Target, deoxyuridine 5'-triphosphate nucleotidohydrolase: MVQKIELKVKKLEHFDSELPLPSYETAGAAGADLRASMPNKETLVIPAGKRVLVPTGLSYEIPEGYEVQVRPRSGMSLKTNLLIVNSPGTIDCDYRGEIKIIIGNFGDDEAHIEHGDRIAQMVIAPVTQATIVETTSLSETERGQGGFGSTGKK

Starting minibinder: SLDDLEESAGQGPYSDEFFASLMSIYRRLKRQIREAKGNPKRLRKLKRMLRNFLRFFPGFKRWLERNQ

This is the structural model for those sequences.
Amino acid sequence: MVQKIELKVKKLEHFDSELPLPSYETAGAAGADLRASMPNKETLVIPAGKRVLVPTGLSYEIPEGYEVQVRPRSGMSLKTNLLIVNSPGTIDCDYRGEIKIIIGNFGDDEAHIEHGDRIAQMVIAPVTQATIVETTSLSETERGQGGFGSTGKK
Amino acid sequence: SLDDLEESAGQGPYSDEFFASLMSIYRRLKRQIREAKGNPKRLRKLKRMLRNFLRFFPGFKRWLERNQ
């Protein structure tokens, strides 16, 4: 069962109104596609080894208790030499600025992002804060102080 | 130093899924570099790509340096 919340989305002045708002491809999808919306519908060029800020033309009102995470689209790292530099990028519930995606090109050739391209996905997730409680002892576990991957290995 | 690594891995800025994706890219580039020995032009291209990739993620690069 997919939990749903209301996400208020504001179209900024330069948003291309012919583009759809973010949508889920299937009823069970965890992420919705984000599209590039450039002010002049221009193609962005990402030189080899460089990164660019890709505008979406959108801003969000995220309900309290939630965040939006910006993630690569499925298979992006296998199909391209592009990556989202700040993934997962967290958008806090009090942020009202434009959603912008930092895309880096680690390839040796220039890359291009066309106006309207689906460039990332957004995932809405609940936020949990911990109450920090100091202690002088911790319970024992099989892992103990062994760190990442220390149990069940050969 | 080993303790620092384990603390970083357990509480690092990256999710486990994101860290795995970075390792996947890194391993792919390293494999391609090994396979390119004998093709100097391709080898230079791949080494530039690896450098570009690591520059985007200085924390990951630092972790790799500590584990190699």

All structures and binding changes here are computed predictions, not laboratory observations.

Problem: Does isoleucine in place of the binder's Met49 hurt predicted binding?

Solution: Yes, it hurts, so the starting design remains the reference, the best so far, on which each candidate is built and judged. Met49, in helix 3, lies against target Gly107 and Asp108. The candidate cannot be placed reliably, but branched isoleucine may fit this loop less well than flexible methionine.

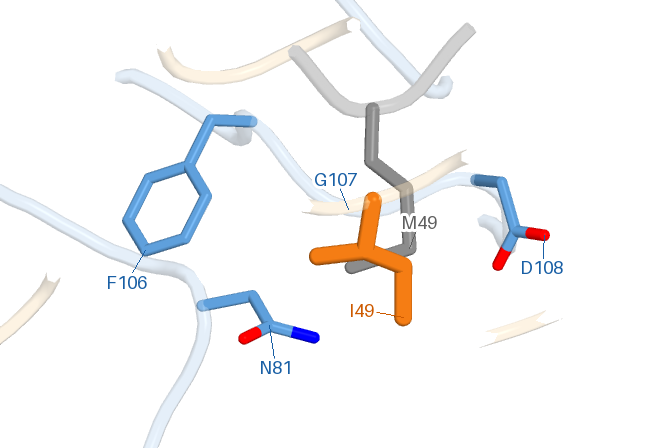
Isoleucine (orange) in place of binder Met49 (gray), with target Phe106, Gly107 and Asp108 (blue). Dashes in these pictures mark polar contacts in a single prediction; the text goes by what most predictions agree on, which may be fewer bonds.

Problem: Is the candidate with arginine in place of Lys45 expected to bind the target worse?

Solution: No, about equally, and the reference stays. Lys45, in helix 3, touches target Asp108 and forms a salt bridge with Asp109. Arginine keeps only the Asp108 contact, suggesting that the bridge contributes little.

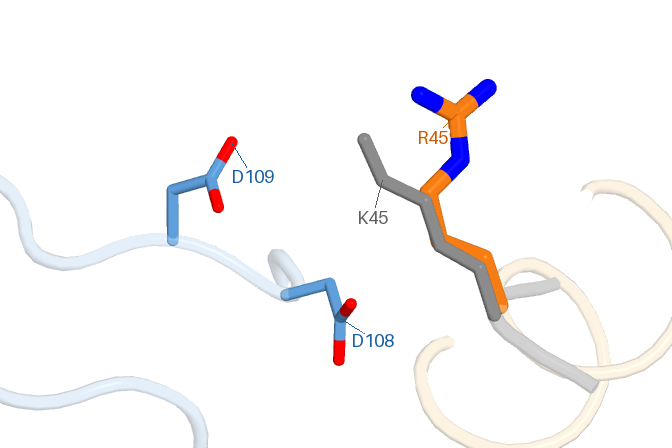
Arginine in place of binder Lys45, with target Asp108 and Asp109.

Problem: What happens to binding when the binder carries tyrosine in place of Met49?

Solution: Predicted binding deteriorates sharply, and methionine stays. No dependable pose emerges, but a rigid aromatic ring may be too bulky where methionine meets target Gly107 and Asp108.

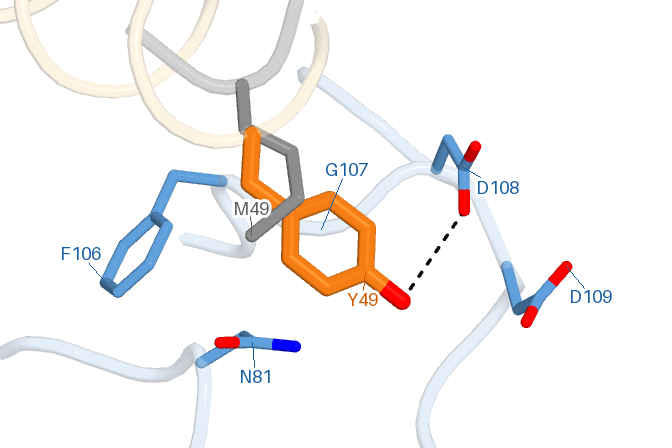
Tyrosine in place of binder Met49, with target Phe106, Gly107 and Asp108.

Problem: Is predicted binding lower or higher with leucine in place of the binder's Asn52?

Solution: Much lower, so the reference holds. Asn52, in helix 3, rests against target Gly49 and Phe106 and hydrogen-bonds to the backbone of Gly107. Leucine is similar in size but its side chain cannot make that bond, a plausible cause, although the candidate's pose is uncertain.

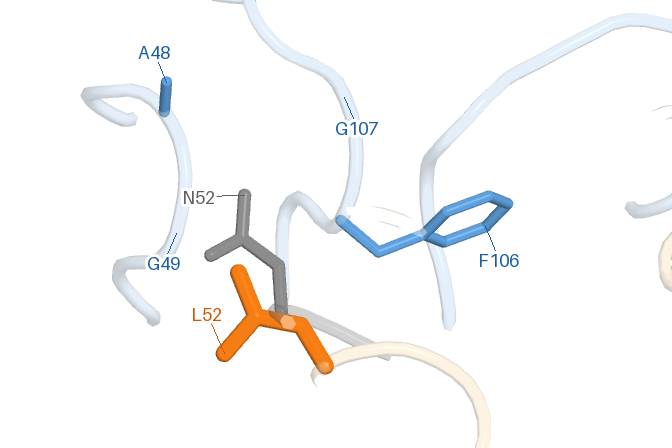
Leucine in place of binder Asn52, with target Gly49, Phe106 and Gly107.

Problem: Do tryptophan in place of Arg55 and tyrosine in place of Phe56 hurt the binder's predicted binding?

Solution: Yes, badly, and neither is kept. In helix 3, Arg55 only grazes target Gly49, whereas Phe56 nestles among target Lys50, Arg51, Leu83, Val85 and Gly104 through Phe106. An added hydroxyl might crowd that site, but with two substitutions and no trustworthy pose, neither can be singled out.

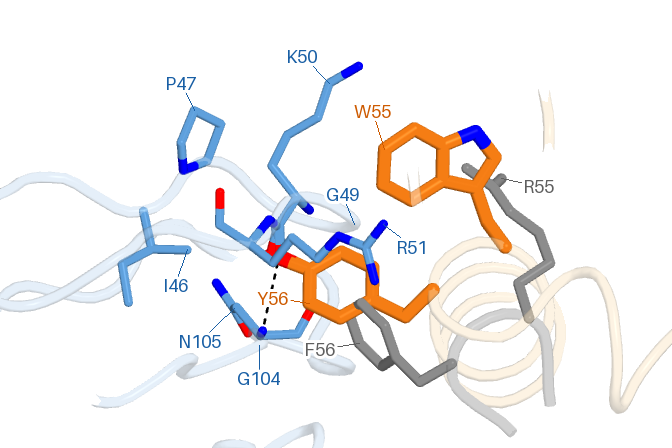
Tryptophan and tyrosine in place of binder Arg55 and Phe56, with target Gly49, Lys50, Arg51 and Gly104.

Problem: Is the candidate with isoleucine in place of Ser21 and leucine in place of Phe56 expected to bind worse?

Solution: No, far better, and it becomes the reference. Ser21, in helix 2, has no lasting contact, while isoleucine reaches the target's hydrophobic Leu83. Leu56 covers less ground than phenylalanine but retains target Gly104, Asn105 and Phe106. The binder shifts: its Glu17 gains a salt bridge with target Arg71, and its Phe18 meets target Leu83 as its Phe53 leaves that residue. Added hydrophobic packing and an easier fit may both contribute.

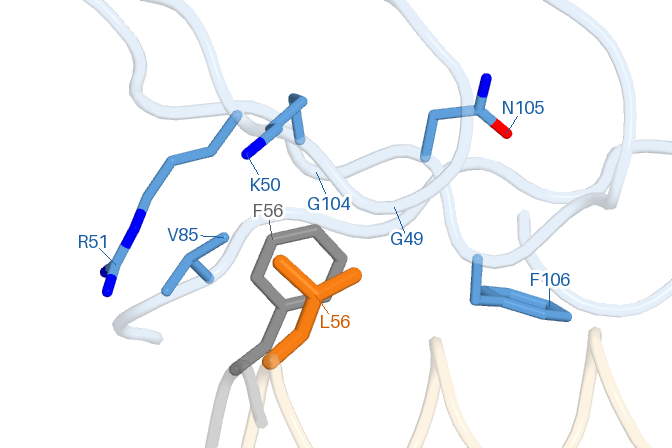
Leucine in place of binder Phe56, with target Gly104, Asn105 and Phe106.

Problem: What happens to binding when the binder carries arginine in place of Met49?

Solution: It is predicted to deteriorate greatly, and the reference stands. Methionine's neighbours include the target's acidic Asp108, yet the arginine candidate finds no convincing pose. Nonpolar packing seems to matter more here than an opposite charge.

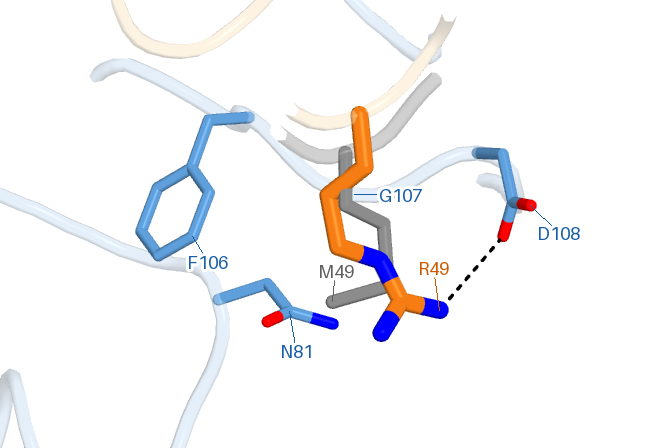
Arginine in place of binder Met49, with target Phe106, Gly107 and Asp108.

Problem: Is the binder's modelled binding lower or higher with glutamate in place of Ser8 and alanine in place of Arg48?

Solution: Much lower, and both are dropped. Position 8, in helix 1, makes no stable contact either way. Arg48, in helix 3, leans on target Asp108 and forms a salt bridge with it; alanine does neither. Binder Ile25 also takes over from Ile21 at target Leu83. The lost bridge is the likeliest cause, though it is not tested alone.

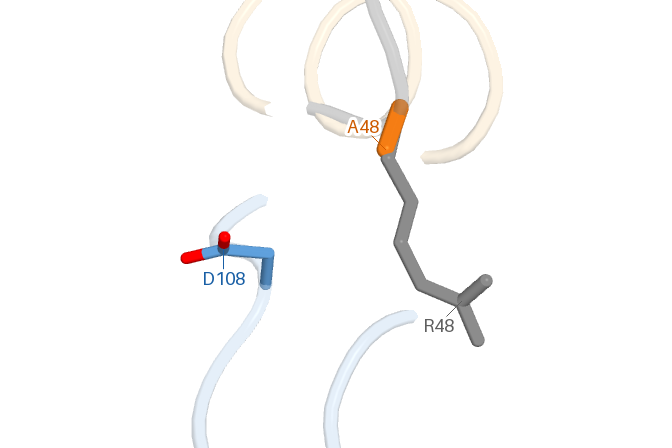
Alanine in place of binder Arg48, with target Asp108.

Problem: Does tryptophan in place of the binder's Phe53 hurt computed binding?

Solution: Yes, severely, so the reference is unchanged. Phe53, in helix 3, sits against target Phe106. The candidate's placement is unresolved, but there may be no room for tryptophan's larger double ring.

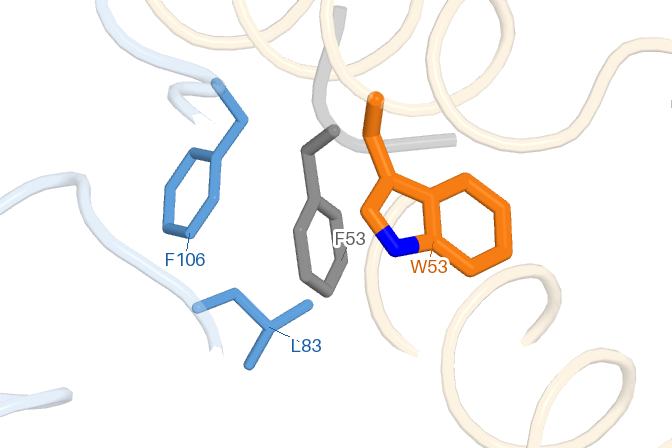
Tryptophan in place of binder Phe53, with target Leu83 and Phe106.

Problem: Is the candidate with methionine in place of Phe18 predicted to bind worse?

Solution: No, better, and it is the new reference. Phe18, in helix 2, touches target Pro72, Leu83 and Ser87, while methionine keeps only Leu83. However, the pose changes and helix 1 engages: binder Leu2 meets target Leu53, binder Leu5 meets target Ile102, and binder Glu6 gains a backbone hydrogen bond with target Arg51. A more pliable side chain may let the whole binder settle better.

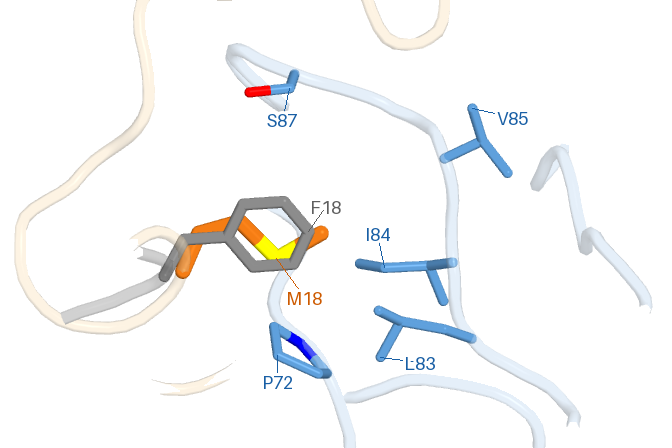
Methionine in place of binder Phe18, with target Pro72, Leu83 and Ser87.

Problem: What happens to binding when the binder carries glutamate in place of Ile21 and arginine in place of Asn52?

Solution: Modelled binding deteriorates steeply, and neither is adopted. Glu21 trades packing on target Pro72 and Leu83 for contact and a hydrogen bond with Ser77. Arg52 preserves asparagine's contacts, adding target Ala48 and a salt bridge with Asp108. Among other rearrangements, binder Arg48 and Met49 stop packing against Asp108, and binder Met18 leaves Leu83. The new polar contacts apparently fail to repay the lost packing.

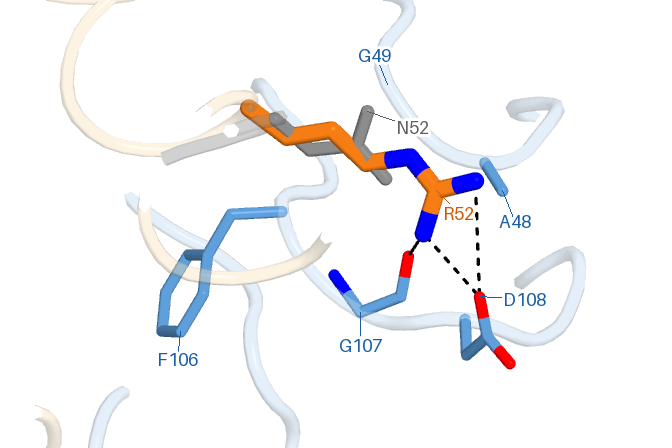
Arginine in place of binder Asn52, with target Ala48, Gly107 and Asp108.

Problem: Is predicted binding lower or higher with proline in place of the binder's Ile25?

Solution: Far lower, so isoleucine stays. Ile25, in helix 2, contacts target Ser77 and Phe106; proline contacts Ser77 and Leu83. Backbone hydrogen bonds from binder Gly10 to target Val85 and from binder Pro13 to target Ser87 disappear. Proline lacks the amide hydrogen that a helix relies on, so it may distort helix 2 and unsettle the preceding loop.

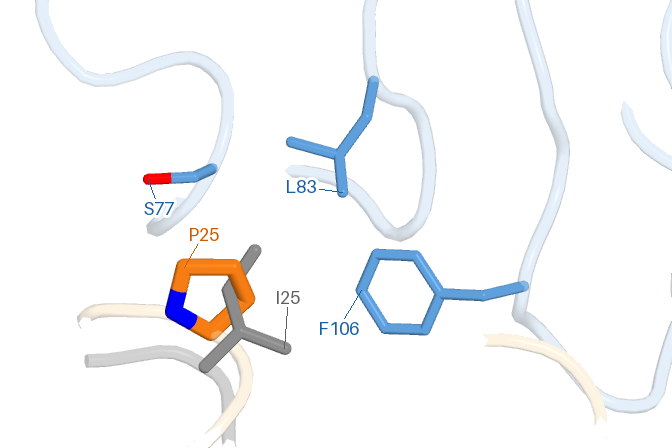
Proline in place of binder Ile25, with target Ser77, Leu83 and Phe106.

Problem: Do valine in place of Pro13 and aspartate in place of Phe57 hurt the binder's modelled binding?

Solution: Yes, they hurt, and the reference holds. Both positions lie in loops. Val13 loses proline's backbone hydrogen bond with target Ser87, and Asp57 gives up phenylalanine's contacts with target Leu83 and Val85, a hydrophobic patch unlikely to welcome a charge. The binder also moves, losing backbone hydrogen bonds at its Glu6 and Gly10. Either substitution could be responsible.

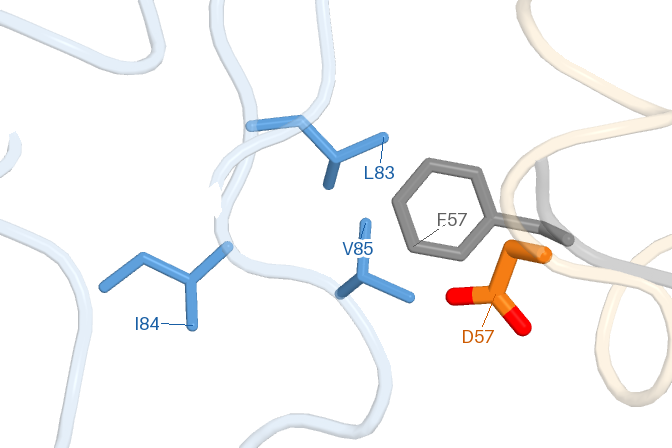
Aspartate in place of binder Phe57, with target Leu83 and Val85.

Problem: Is the candidate with aspartate in place of Ser8 expected to bind worse?

Solution: No, about equally, and serine is retained. Ser8 merely brushes target Ser87, and aspartate has no persistent partner, as suits a peripheral position. The contacts of binder Leu5 with target Ile102 and binder Pro13 with target Ser87 lapse without evident cost.

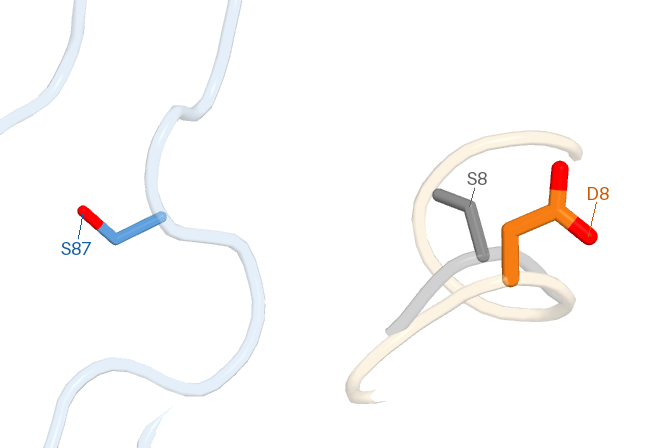
Aspartate in place of binder Ser8, with target Ser87.

Problem: What happens to binding when the binder carries leucine in place of Phe53?

Solution: Binding is predicted to improve, and this candidate becomes the reference. Leucine still rests on target Phe106. In helix 2 of the binder, Glu17 gains target Pro72, Ile21 exchanges target Leu83 for Ser77, and Ile25 picks up that Leu83. Given the result with tryptophan, a smaller hydrophobic side chain may let the neighbouring helix seat better.

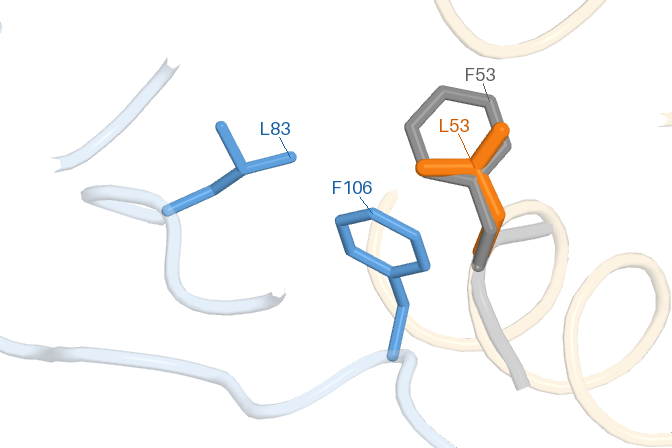
Leucine in place of binder Phe53, with target Leu83 and Phe106.

Problem: Is the binder's computed binding lower or higher with arginine in place of Met49 and glutamine in place of Asn52?

Solution: Much lower, and neither carries forward. Gln52 keeps asparagine's contacts, including hydrogen bonds to the backbone of target Phe106 and Gly107. Arg49 forms a salt bridge with target Asp108 but forfeits methionine's packing along Phe106 to Asp108, and binder Arg48 no longer packs against Asp108. Arg49 is the stronger suspect, since it is also unfavorable alone in an earlier reference.

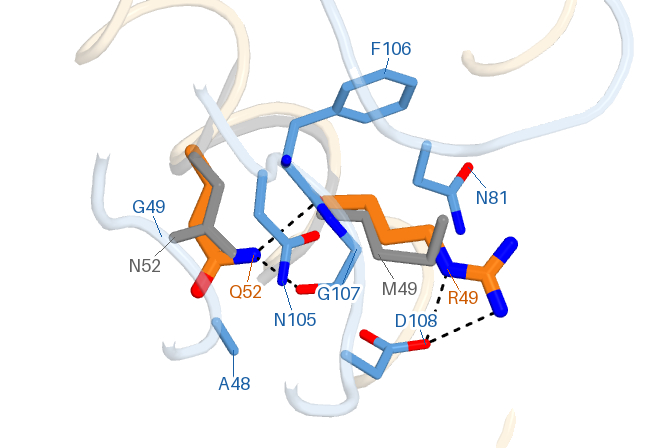
Arginine and glutamine in place of binder Met49 and Asn52, with target Phe106, Gly107 and Asp108.

Problem: Does glutamine in place of the binder's Lys45 hurt binding?

Solution: No, predicted binding is essentially unchanged, and the reference keeps lysine. Both side chains lie against target Asp108, so a positive charge appears dispensable here.

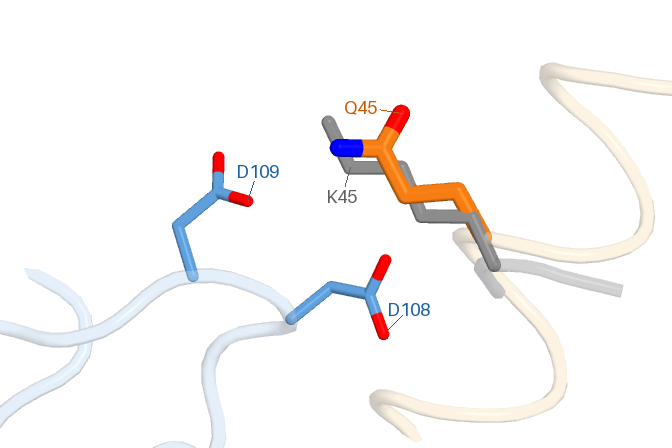
Glutamine in place of binder Lys45, with target Asp108 and Asp109.

Problem: Is the candidate with tyrosine in place of Asn52 predicted to bind worse?

Solution: Yes, far worse, and asparagine stays. The candidate has no reliable pose. A large ring probably cannot fit where the small amide reaches the backbone of target Phe106 and Gly107.

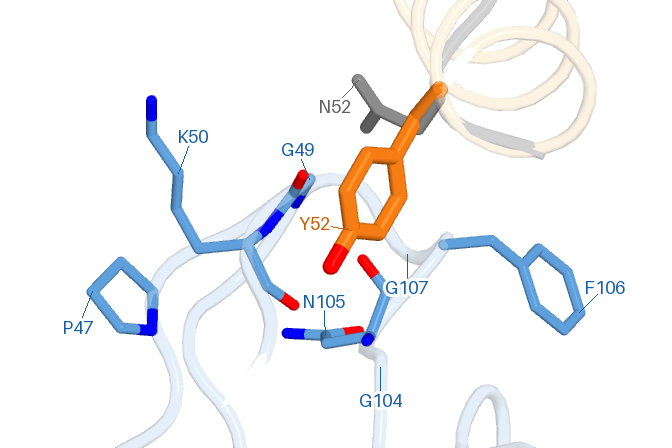
Tyrosine in place of binder Asn52, laid onto the reference's pose, with target Gly49, Phe106 and Gly107.

Problem: What happens to binding when the binder carries histidine in place of Phe19 and valine in place of Phe57?

Solution: Predicted binding stays about level, and the reference stands. Position 19, in helix 2, has no regular target partner before or after. Valine only skims target Leu83 and Val85, where Phe57 packs. Some helix 2 contacts also vanish, but binder Ala9 gains target Arg51 and Ile102, and binder Leu22 gains target Leu83, which may compensate.

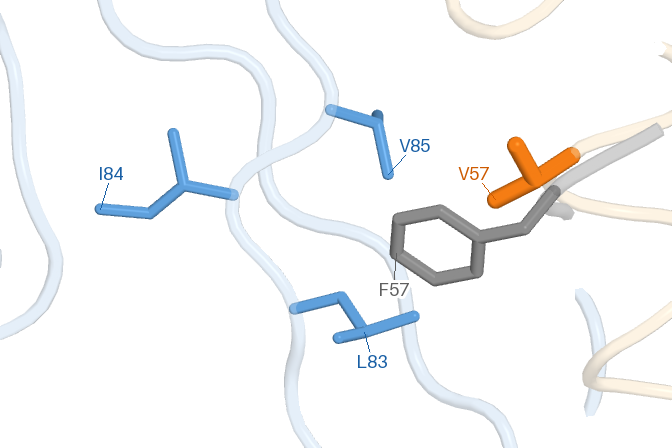
Valine in place of binder Phe57, with target Leu83 and Val85.

The best design overall carries methionine in place of Phe18, isoleucine in place of Ser21, and leucine in place of both Phe53 and Phe56. Its interface is modelled with confidence, and it is predicted to bind far better than the start.

Final sequence: SLDDLEESAGQGPYSDEMFAILMSIYRRLKRQIREAKGNPKRLRKLKRMLRNLLRLFPGFKRWLERNQ

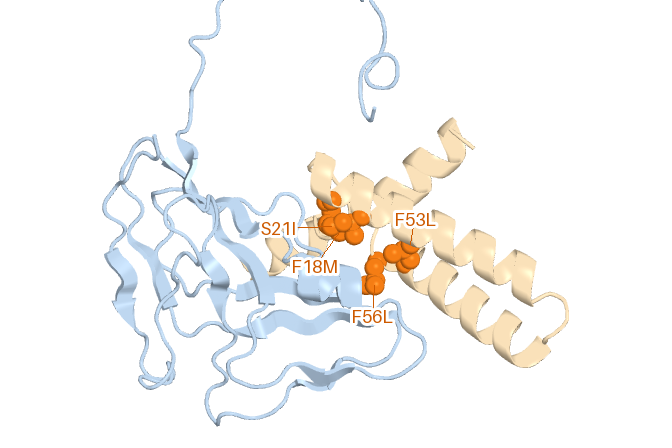
The whole final complex, with the target pale blue, the binder pale orange and side chains that differ from the start as orange spheres.

Against the target's loop from Phe106 to Asp108, the predictions favor a binder with flexible, nonpolar Met49, a small amide at Asn52 that hydrogen-bonds to the backbone, and probably Arg48 for its salt bridge. Across target Pro72, Leu83, Val85 and Phe106, they favor moderately sized hydrophobic side chains: binder Met18, Ile25 and Leu53, plus Ile21 and Leu56, whose benefit is seen only as a pair. Binder position 57 seems best kept nonpolar, while positions 8 and 45 tolerate some change.

The predictions argue against isoleucine, tyrosine or arginine at binder position 49, leucine or tyrosine at 52, tryptophan at 53 and proline at 25. They also disfavor candidates that gain a salt bridge with target Asp108 at the expense of the packing around it.